# Reshaping a nanobody against a peptidylprolyl isomerase

A tryptophan on a helix is the landmark of this site on a eukaryotic peptidylprolyl isomerase, a surface rich in aromatic and aliphatic side chains. The binder is a nanobody, and each candidate adds one mutation to the running best. All structures and changes in binding described here are computed, not measured.

Target sequence: MGVQKTILQEGNGPSPQKGDQVTMEYTGWLKTADNGKGKQFDSTTGHGPFKTPIGIGRVIKGWDEGVVQMKLGEKARLDISSDFAYGDQEFPGLIPPHSDLIFEVELKKIN

Starting nanobody: EVQLVESGGGVVQPGRSLRLSCAASGFTFSNYNMHWVRQAPGKGLEWIGNIYVNGYTKYNPSLKSLVTISRDDSTNTLYLQMNSLRAEDTAIYYCARDLYYGFPAIPEEEELDSWGKGTLVTVSS

Predicted complex (target, then binder):
């Protein structure tokens, strides 16, 4: 339940604070019943880095809580339960309602 | 500077099809979800639909059968295909950039931060 962050590659810079703009690389998958990566629904590889203010509700809750724990340069896996993702909202053909998600993320830049 | 320039509007007969274009510049187009919105004479804004960076589209249910949104990231261009046009489709059509982009973002139509000047479509015999 919620978000669990697992470090894949250590960062060595600061962490973002609430309201900072972050630049992220990511890939997102539906989470399988055995906690593996299912169908990929999005990746910045296909459309370039993602920029967003963090910690202020502009992204799913799992990102707001998970990314503020990251250090600049860190790569991490975020395991996000559906209530910290899109909940009962559906994206037909991509994300069913009540989907748990896995993101692999990299914090490229703060501000 | 963010710029969105709509084109392809004009006078068309009822029953015809029309494709509008929106040329984007001043930002990395492929990183943003994009929207089409229209305003009929004397009416408020009506959201037509959006297209996410990965190509997923969402439409106003009342217009879903009449419109198709697409994007070409190699030319920084957003498109609106309209079919079987009716007099009530007469409006100024705007493209707009979503403030947030990518699937971790919360989709919210009220977060449109940049708008074009619009292109007029008049459906009349």
């Amino acid at each position: 339940m919620g978000v669990q962050k697992t470090i894949l590659q250590e960062g060595n810079g600061p962490s973002p604070q609430k309201g900072d703009q972050v630049t992220m690389e990511y890939t997102g998958w539906l989470k399988t019943a055995d906690n593996g990566k299912g169908k990929q629904f999005d990746s910045t590889t296909g459309h370039g880095p993602f920029k967003t203010p963090i910690g202020i509700g502009r992204v799913i809750k799992g990102w707001d809580e998970g990314v503020v724990q990251m250090k600049l340069g860190e790569k991490a896996r975020l395991d996000i339960s559906s209530d910290f993702a899109y909940g009962d909202q559906e994206f037909p053909g991509l994300i069913p309602p009540h989907s748990d998600l896995i993101f692999e993320v990299e914090l490229k830049k703060i501000n | 500077e963010v710029q969105l320039v709509e084109s392809g509007g004009g006078v068309v007969q009822p029953g015809r099809s029309l494709r509008l274009s929106c040329a984007a510049s001043g930002f990395t187009f492929s990183n943003y979800n994009m929207h089409w919105v229209r305003q009929a004479p004397g009416k408020g804004l009506e959201w037509i639909g959006n297209i996410y960076v990965n190509g997923y589209t969402k439409y106003n249910p009342s217009l879903k059968s009449l419109v198709t949104i697409s994007r070409d990231d190699s030319t920084n261009t957003l498109y609106l295909q309209m079919n079987s046009l009716r007099a009530e489709d007469t409006a100024i059509y705007y493209c707009a950039r979503d403030l947030y982009y990518g699937f971790p973002a919360i989709p919210e139509e009220e977060e449109l931060d940049s708008w074009g000047k619009g292109t007029l479509v008049t459906v009349s015999s």

Numbering is sequential along each chain and follows no antibody scheme. CDR1, CDR2 and CDR3 are the nanobody's binding loops.

## N31I

The starting nanobody has no reliable placement on the target, so its contacts are unknown. This candidate swaps polar N31 in CDR1 for a hydrophobic isoleucine. Think of N31I as neutral for predicted binding. The placement stays uncertain, and the start remains the running best.

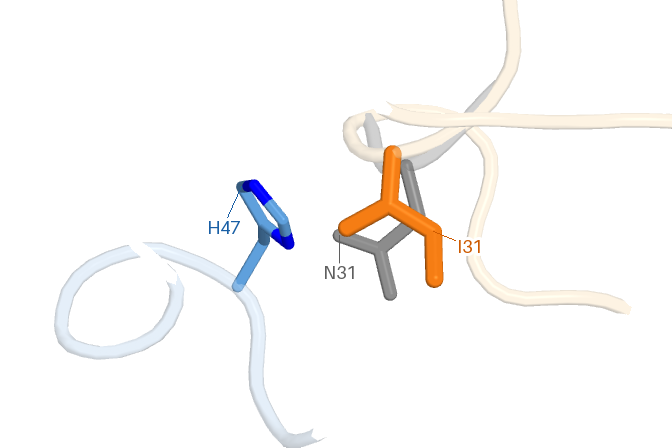
N31I near target H47, with the old binder laid onto the new pose, the old side chain in gray, the new one in orange and the target in blue. These views use one predicted model apiece and draw its polar contacts as dashes; a bond that most other predictions lack is treated as absent in the text.

## Y52F

In CDR2, Y52 loses its hydroxyl and keeps its ring. Following Y52F, the modelled complex shows essentially unchanged binding. There is still no dependable pose to interpret, and the tyrosine stays.

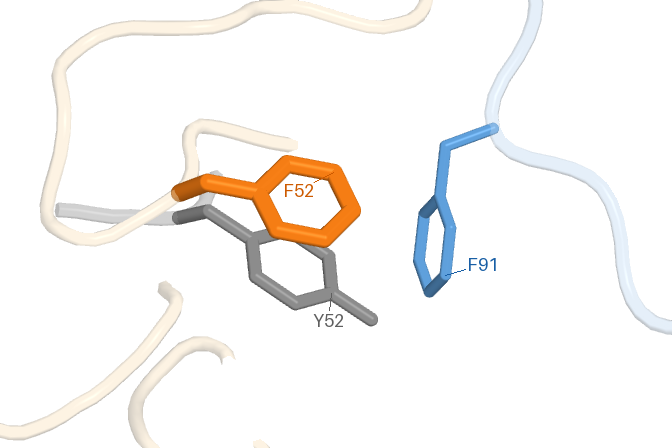
Y52F beside target F91.

## G102F

A bulky ring replaces flexible G102 in CDR3. Predicted binding under G102F is about the same. The nanobody again fails to settle into a clear position, so the mutation is set aside.

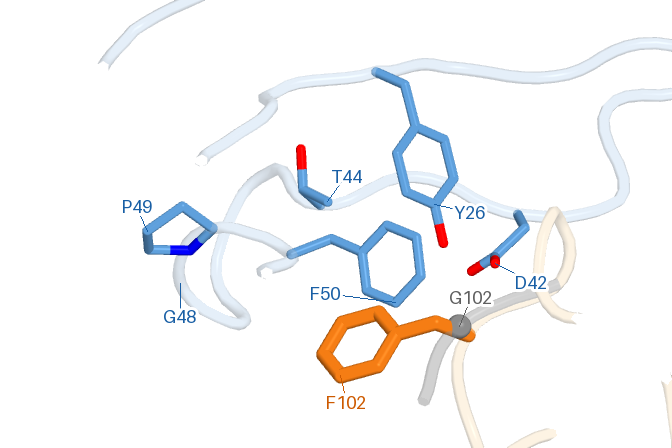
G102F with target residues including Y26, D42 and F50.

## F103Y

Here the nanobody's F103, in CDR3, gains a hydroxyl. Checked in silico, F103Y looks like a wash. The geometry is too uncertain to show whether the new group finds a partner.

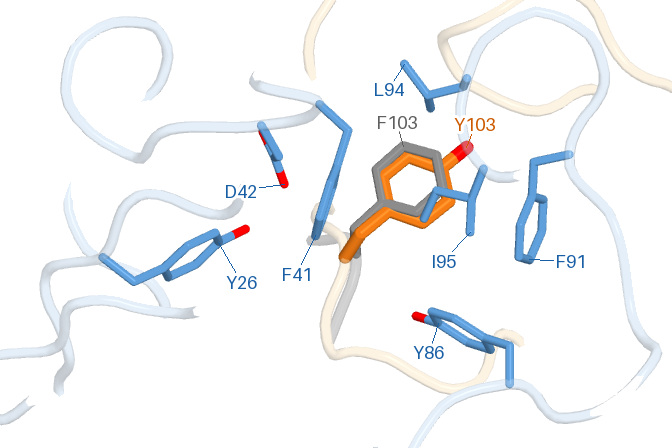
Nanobody F103Y among target residues including F41, D42 and Y86.

## N31R

Back in CDR1, N31 becomes a long, positively charged arginine. Think of N31R as making little difference to computed binding. Like isoleucine, it leaves the placement unresolved.

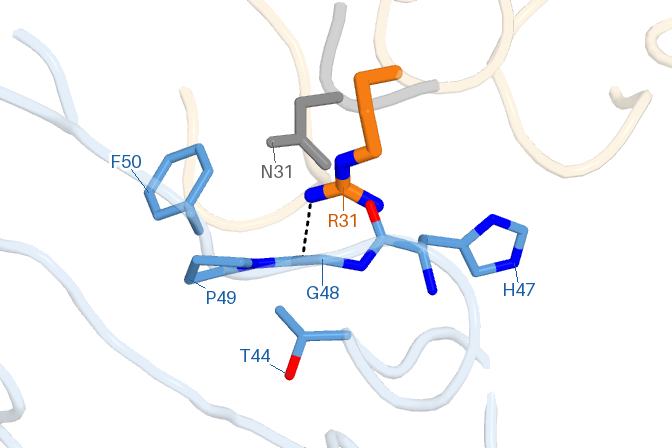
N31R near target T44, H47, G48, P49 and F50.

## F103L

The nanobody's F103 trades its ring for a smaller, still hydrophobic leucine. Following F103L, the complex shows much the same predicted binding. No trustworthy contacts emerge, and phenylalanine stays.

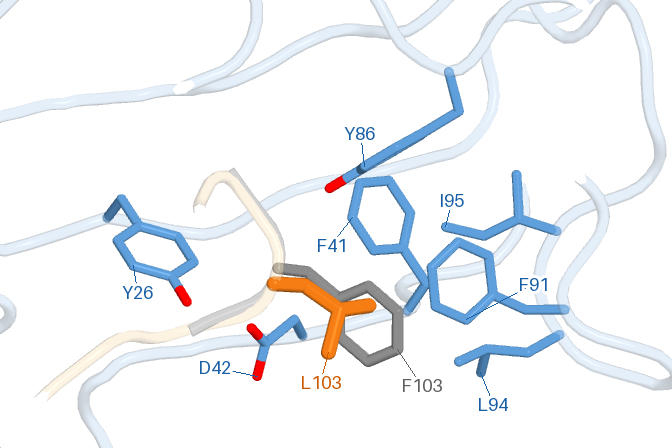
Nanobody F103L with target residues including Y86, F91 and I95.

## P104W

Compact, rigid P104 in CDR3 gives way to tryptophan, the largest side chain. Modelled binding under P104W holds roughly level. Without a settled pose, this says little about how much room the position offers.

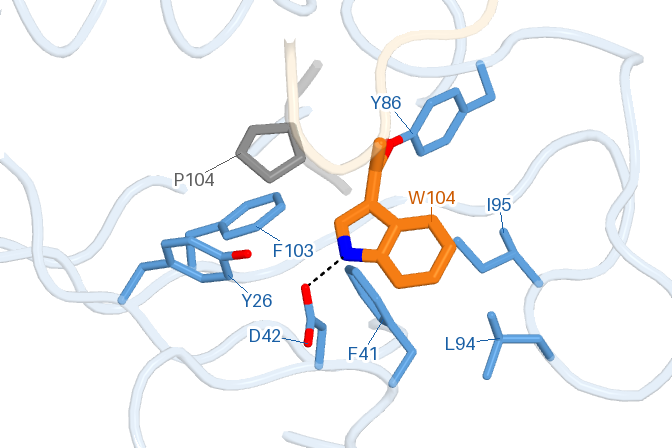
P104W with target residues including Y26, Y86 and the target's own F103.

## F103N

This candidate puts a small, polar asparagine in place of the nanobody's F103. In silico, F103N looks like a downgrade. No reliable contacts explain it, but tyrosine and leucine are both tolerated, which suggests that the position needs hydrophobic bulk. The start is still the running best.

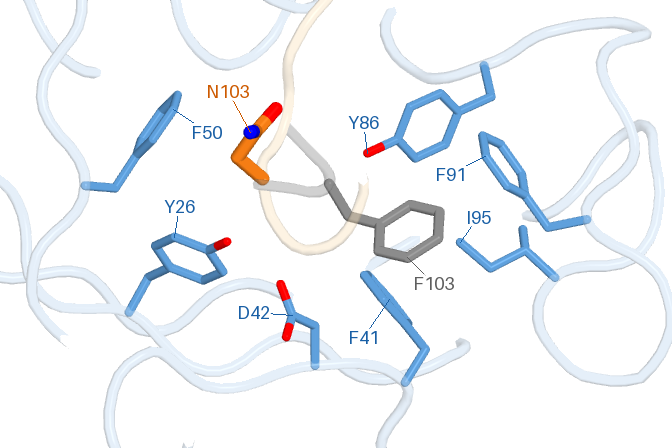
Nanobody F103N among target residues including F41, Y86 and F91.

## Y101Q

Aromatic Y101 in CDR3, whose contacts are likewise unknown, becomes glutamine. Think of Y101Q as a predicted upgrade to binding. The nanobody now takes a well-defined pose, with Q101 resting against target F50. A slender, flexible side chain may fit where a broad ring cannot, letting the loop settle. Y101Q becomes the running best.

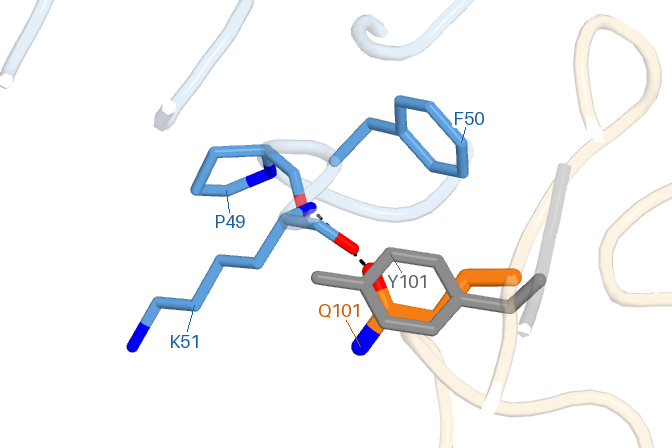
Y101Q beside target P49, F50 and K51.

## P104E

In the running best, P104 nestles against target Y26, F50, W63 and F103, and its backbone hydrogen-bonds to that of target I60. The mutation puts glutamate there. Following P104E, the complex shows impaired predicted binding. The pose becomes uncertain, plausibly because burying a negative charge among aromatic rings is costly.

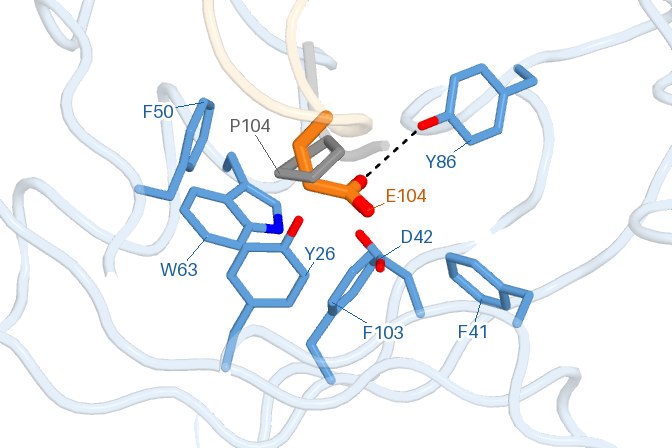
P104E among target residues including Y26, F50, W63 and F103.

## V53L

V53 in CDR2 leans on target H47, and leucine lengthens it by a carbon. Computed binding under V53L is impaired. The nanobody loses its clear placement, perhaps because the longer side chain crowds the histidine. Valine stays.

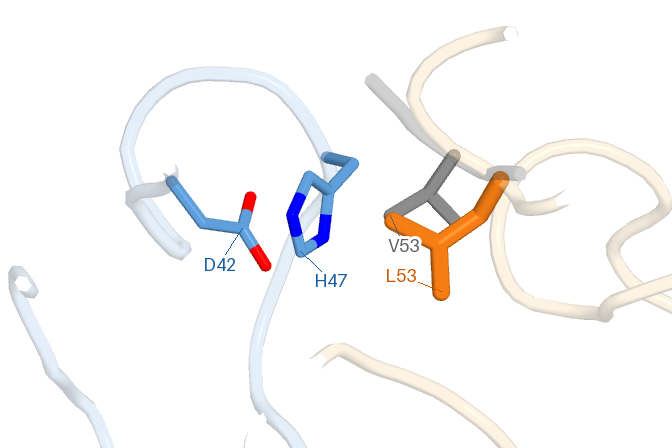
V53L near target D42 and H47.

## N31Y

The nanobody's N31, which only grazes target H47, G48 and P49, becomes tyrosine. Checked in silico, N31Y comes out about even. The ring lies more fully against all three residues, while nanobody P104 gains contact with target V59 and nanobody P107 with target F91. Extra contact evidently need not improve a prediction, and the mutation is not kept.

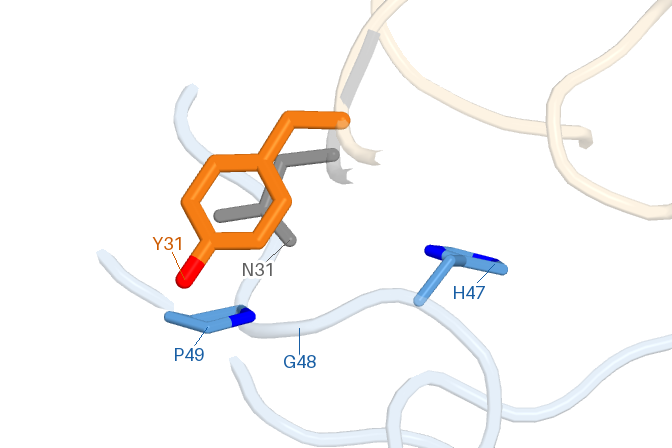
N31Y alongside target H47, G48 and P49.

## N54R

N54 in CDR2 hydrogen-bonds to the backbone of target F41, and this candidate replaces it with arginine. Think of N54R as a downgrade to expected binding. The pose is no longer dependable. Arginine can donate hydrogen bonds too, but it is probably too long to reproduce this one.

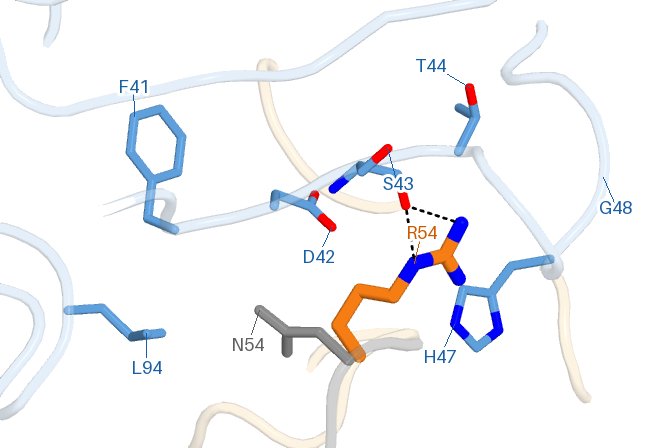
N54R with target residues including F41, D42 and H47.

## P104V

Valine now replaces the nanobody's P104, the proline lying against target Y26, F50, W63 and F103. Following P104V, the modelled complex shows improved binding.

V104 exchanges target Y26 for V59, keeping the other aromatic partners and the backbone bond to target I60. Nearby, nanobody F103 gains packing against target Y86, nanobody P107 reaches target Y86 and Q89, and nanobody I106 lets go of target I60. Valine likely suits this oily pocket while freeing the loop from proline's constraint. The running best is now Y101Q/P104V.

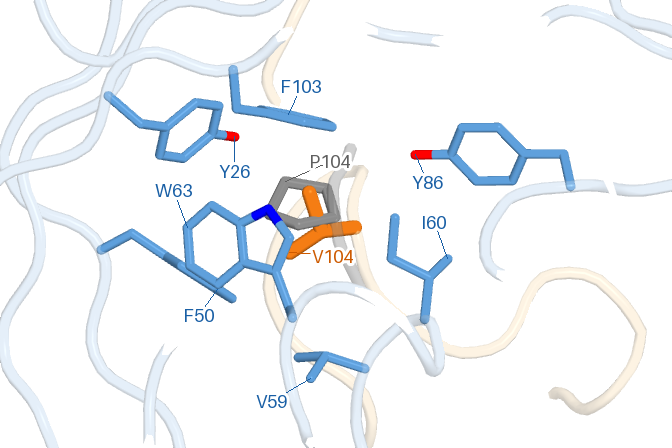
P104V among target residues including F50, V59, I60 and W63.

## Y56L

Y56 in CDR2 lies against target F91, P92 and L94 and hydrogen-bonds to the backbone of that proline. Leucine takes its place. Predicted binding under Y56L is severely impaired. No reliable pose remains, and either the broad ring or its hydroxyl could be what is missed, since leucine removes both.

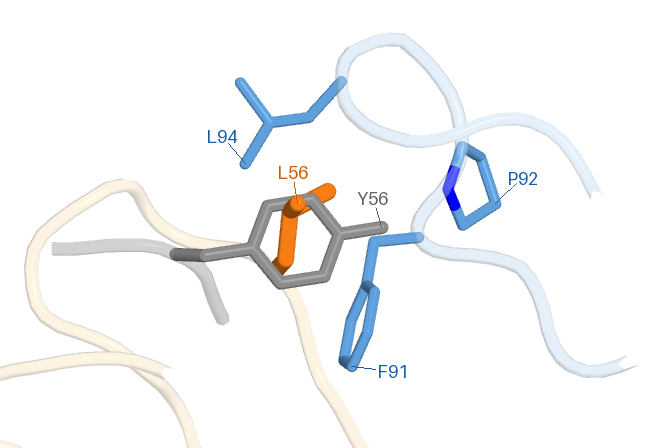
Y56L beside target F91, P92 and L94.

## Q101I

The nanobody's Q101, resting on target F50, becomes isoleucine. Checked in silico, Q101I looks like a major downgrade. I101 still touches target F50 and adds target T52, so the contacts do not explain the loss. Branching close to the backbone may strain the loop, or glutamine's polarity may matter. Y101Q/P104V remains the running best.

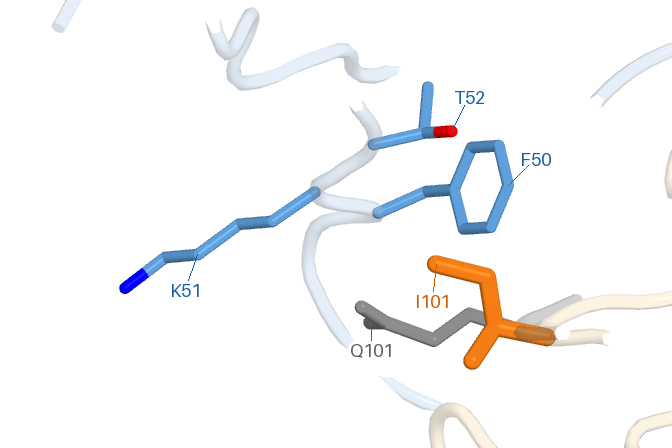
Q101I near target F50, K51 and T52.

## I106V

I106 in CDR3 sits against target G57, R58 and V59, and valine shortens it by a carbon. Think of I106V as a large upgrade to predicted binding.

V106 gives up target G57, keeps the other two partners and forms a backbone-to-backbone hydrogen bond with target R58. Nanobody L99 also comes to rest on that arginine. The shorter side chain probably lets the two backbones draw close enough to pair. This mutation joins the running best.

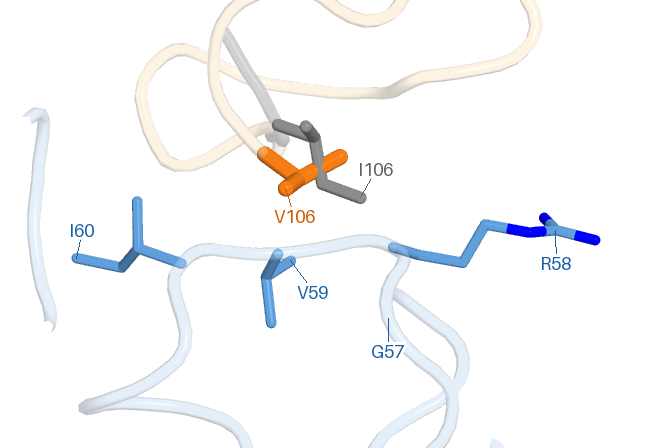
I106V alongside target G57, R58, V59 and I60.

## Y101Q/P104V/I106V

The best design overall carries Y101Q/P104V/I106V, all in CDR3. It is predicted to bind far better than the start, with a confidently modelled interface.

Final nanobody: EVQLVESGGGVVQPGRSLRLSCAASGFTFSNYNMHWVRQAPGKGLEWIGNIYVNGYTKYNPSLKSLVTISRDDSTNTLYLQMNSLRAEDTAIYYCARDLYQGFVAVPEEEELDSWGKGTLVTVSS

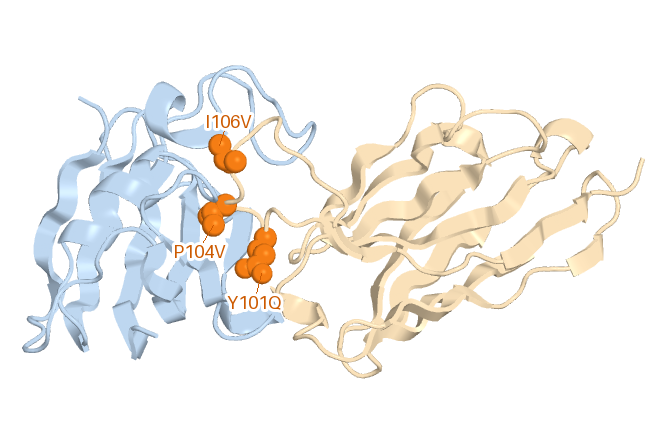
The whole final complex, with the target in pale blue, the nanobody in pale orange and the side chains changed by Y101Q/P104V/I106V as orange spheres.

## What this target wants from a binder

The predictions favor a CDR3 that fits hydrophobic side chains into the target's aromatic site. At nanobody position 104, they favor a compact valine against target F50, V59, W63 and F103. Nanobody position 103 appears to need hydrophobic bulk, with its phenylalanine meeting target F41, D42, Y86, F91, L94 and I95, although its alternatives are compared only in designs of uncertain pose. At position 101, beside target F50, glutamine is preferred to tyrosine and isoleucine.

Backbone pairing also appears to hold the modelled loop in place: nanobody V104 bonds to target I60, and nanobody V106 to target R58. Valine is strongly favored over isoleucine at 106.

In CDR2, the predictions favor keeping a small V53 against target H47, a short, polar N54 bonded to the backbone of target F41, and especially an aromatic Y56, which lies on target F91 and L94 and bonds to the backbone of target P92. Position 31 in CDR1 is indifferent to the replacements tried.

On the nanobody, the predictions argue against a negative charge at 104, a small polar residue at 103, isoleucine at 101, longer side chains at 53 and 54, and leucine at 56. Every retained mutation leaves its side chain smaller or similar in size, which suggests that close fit serves this site better than added bulk.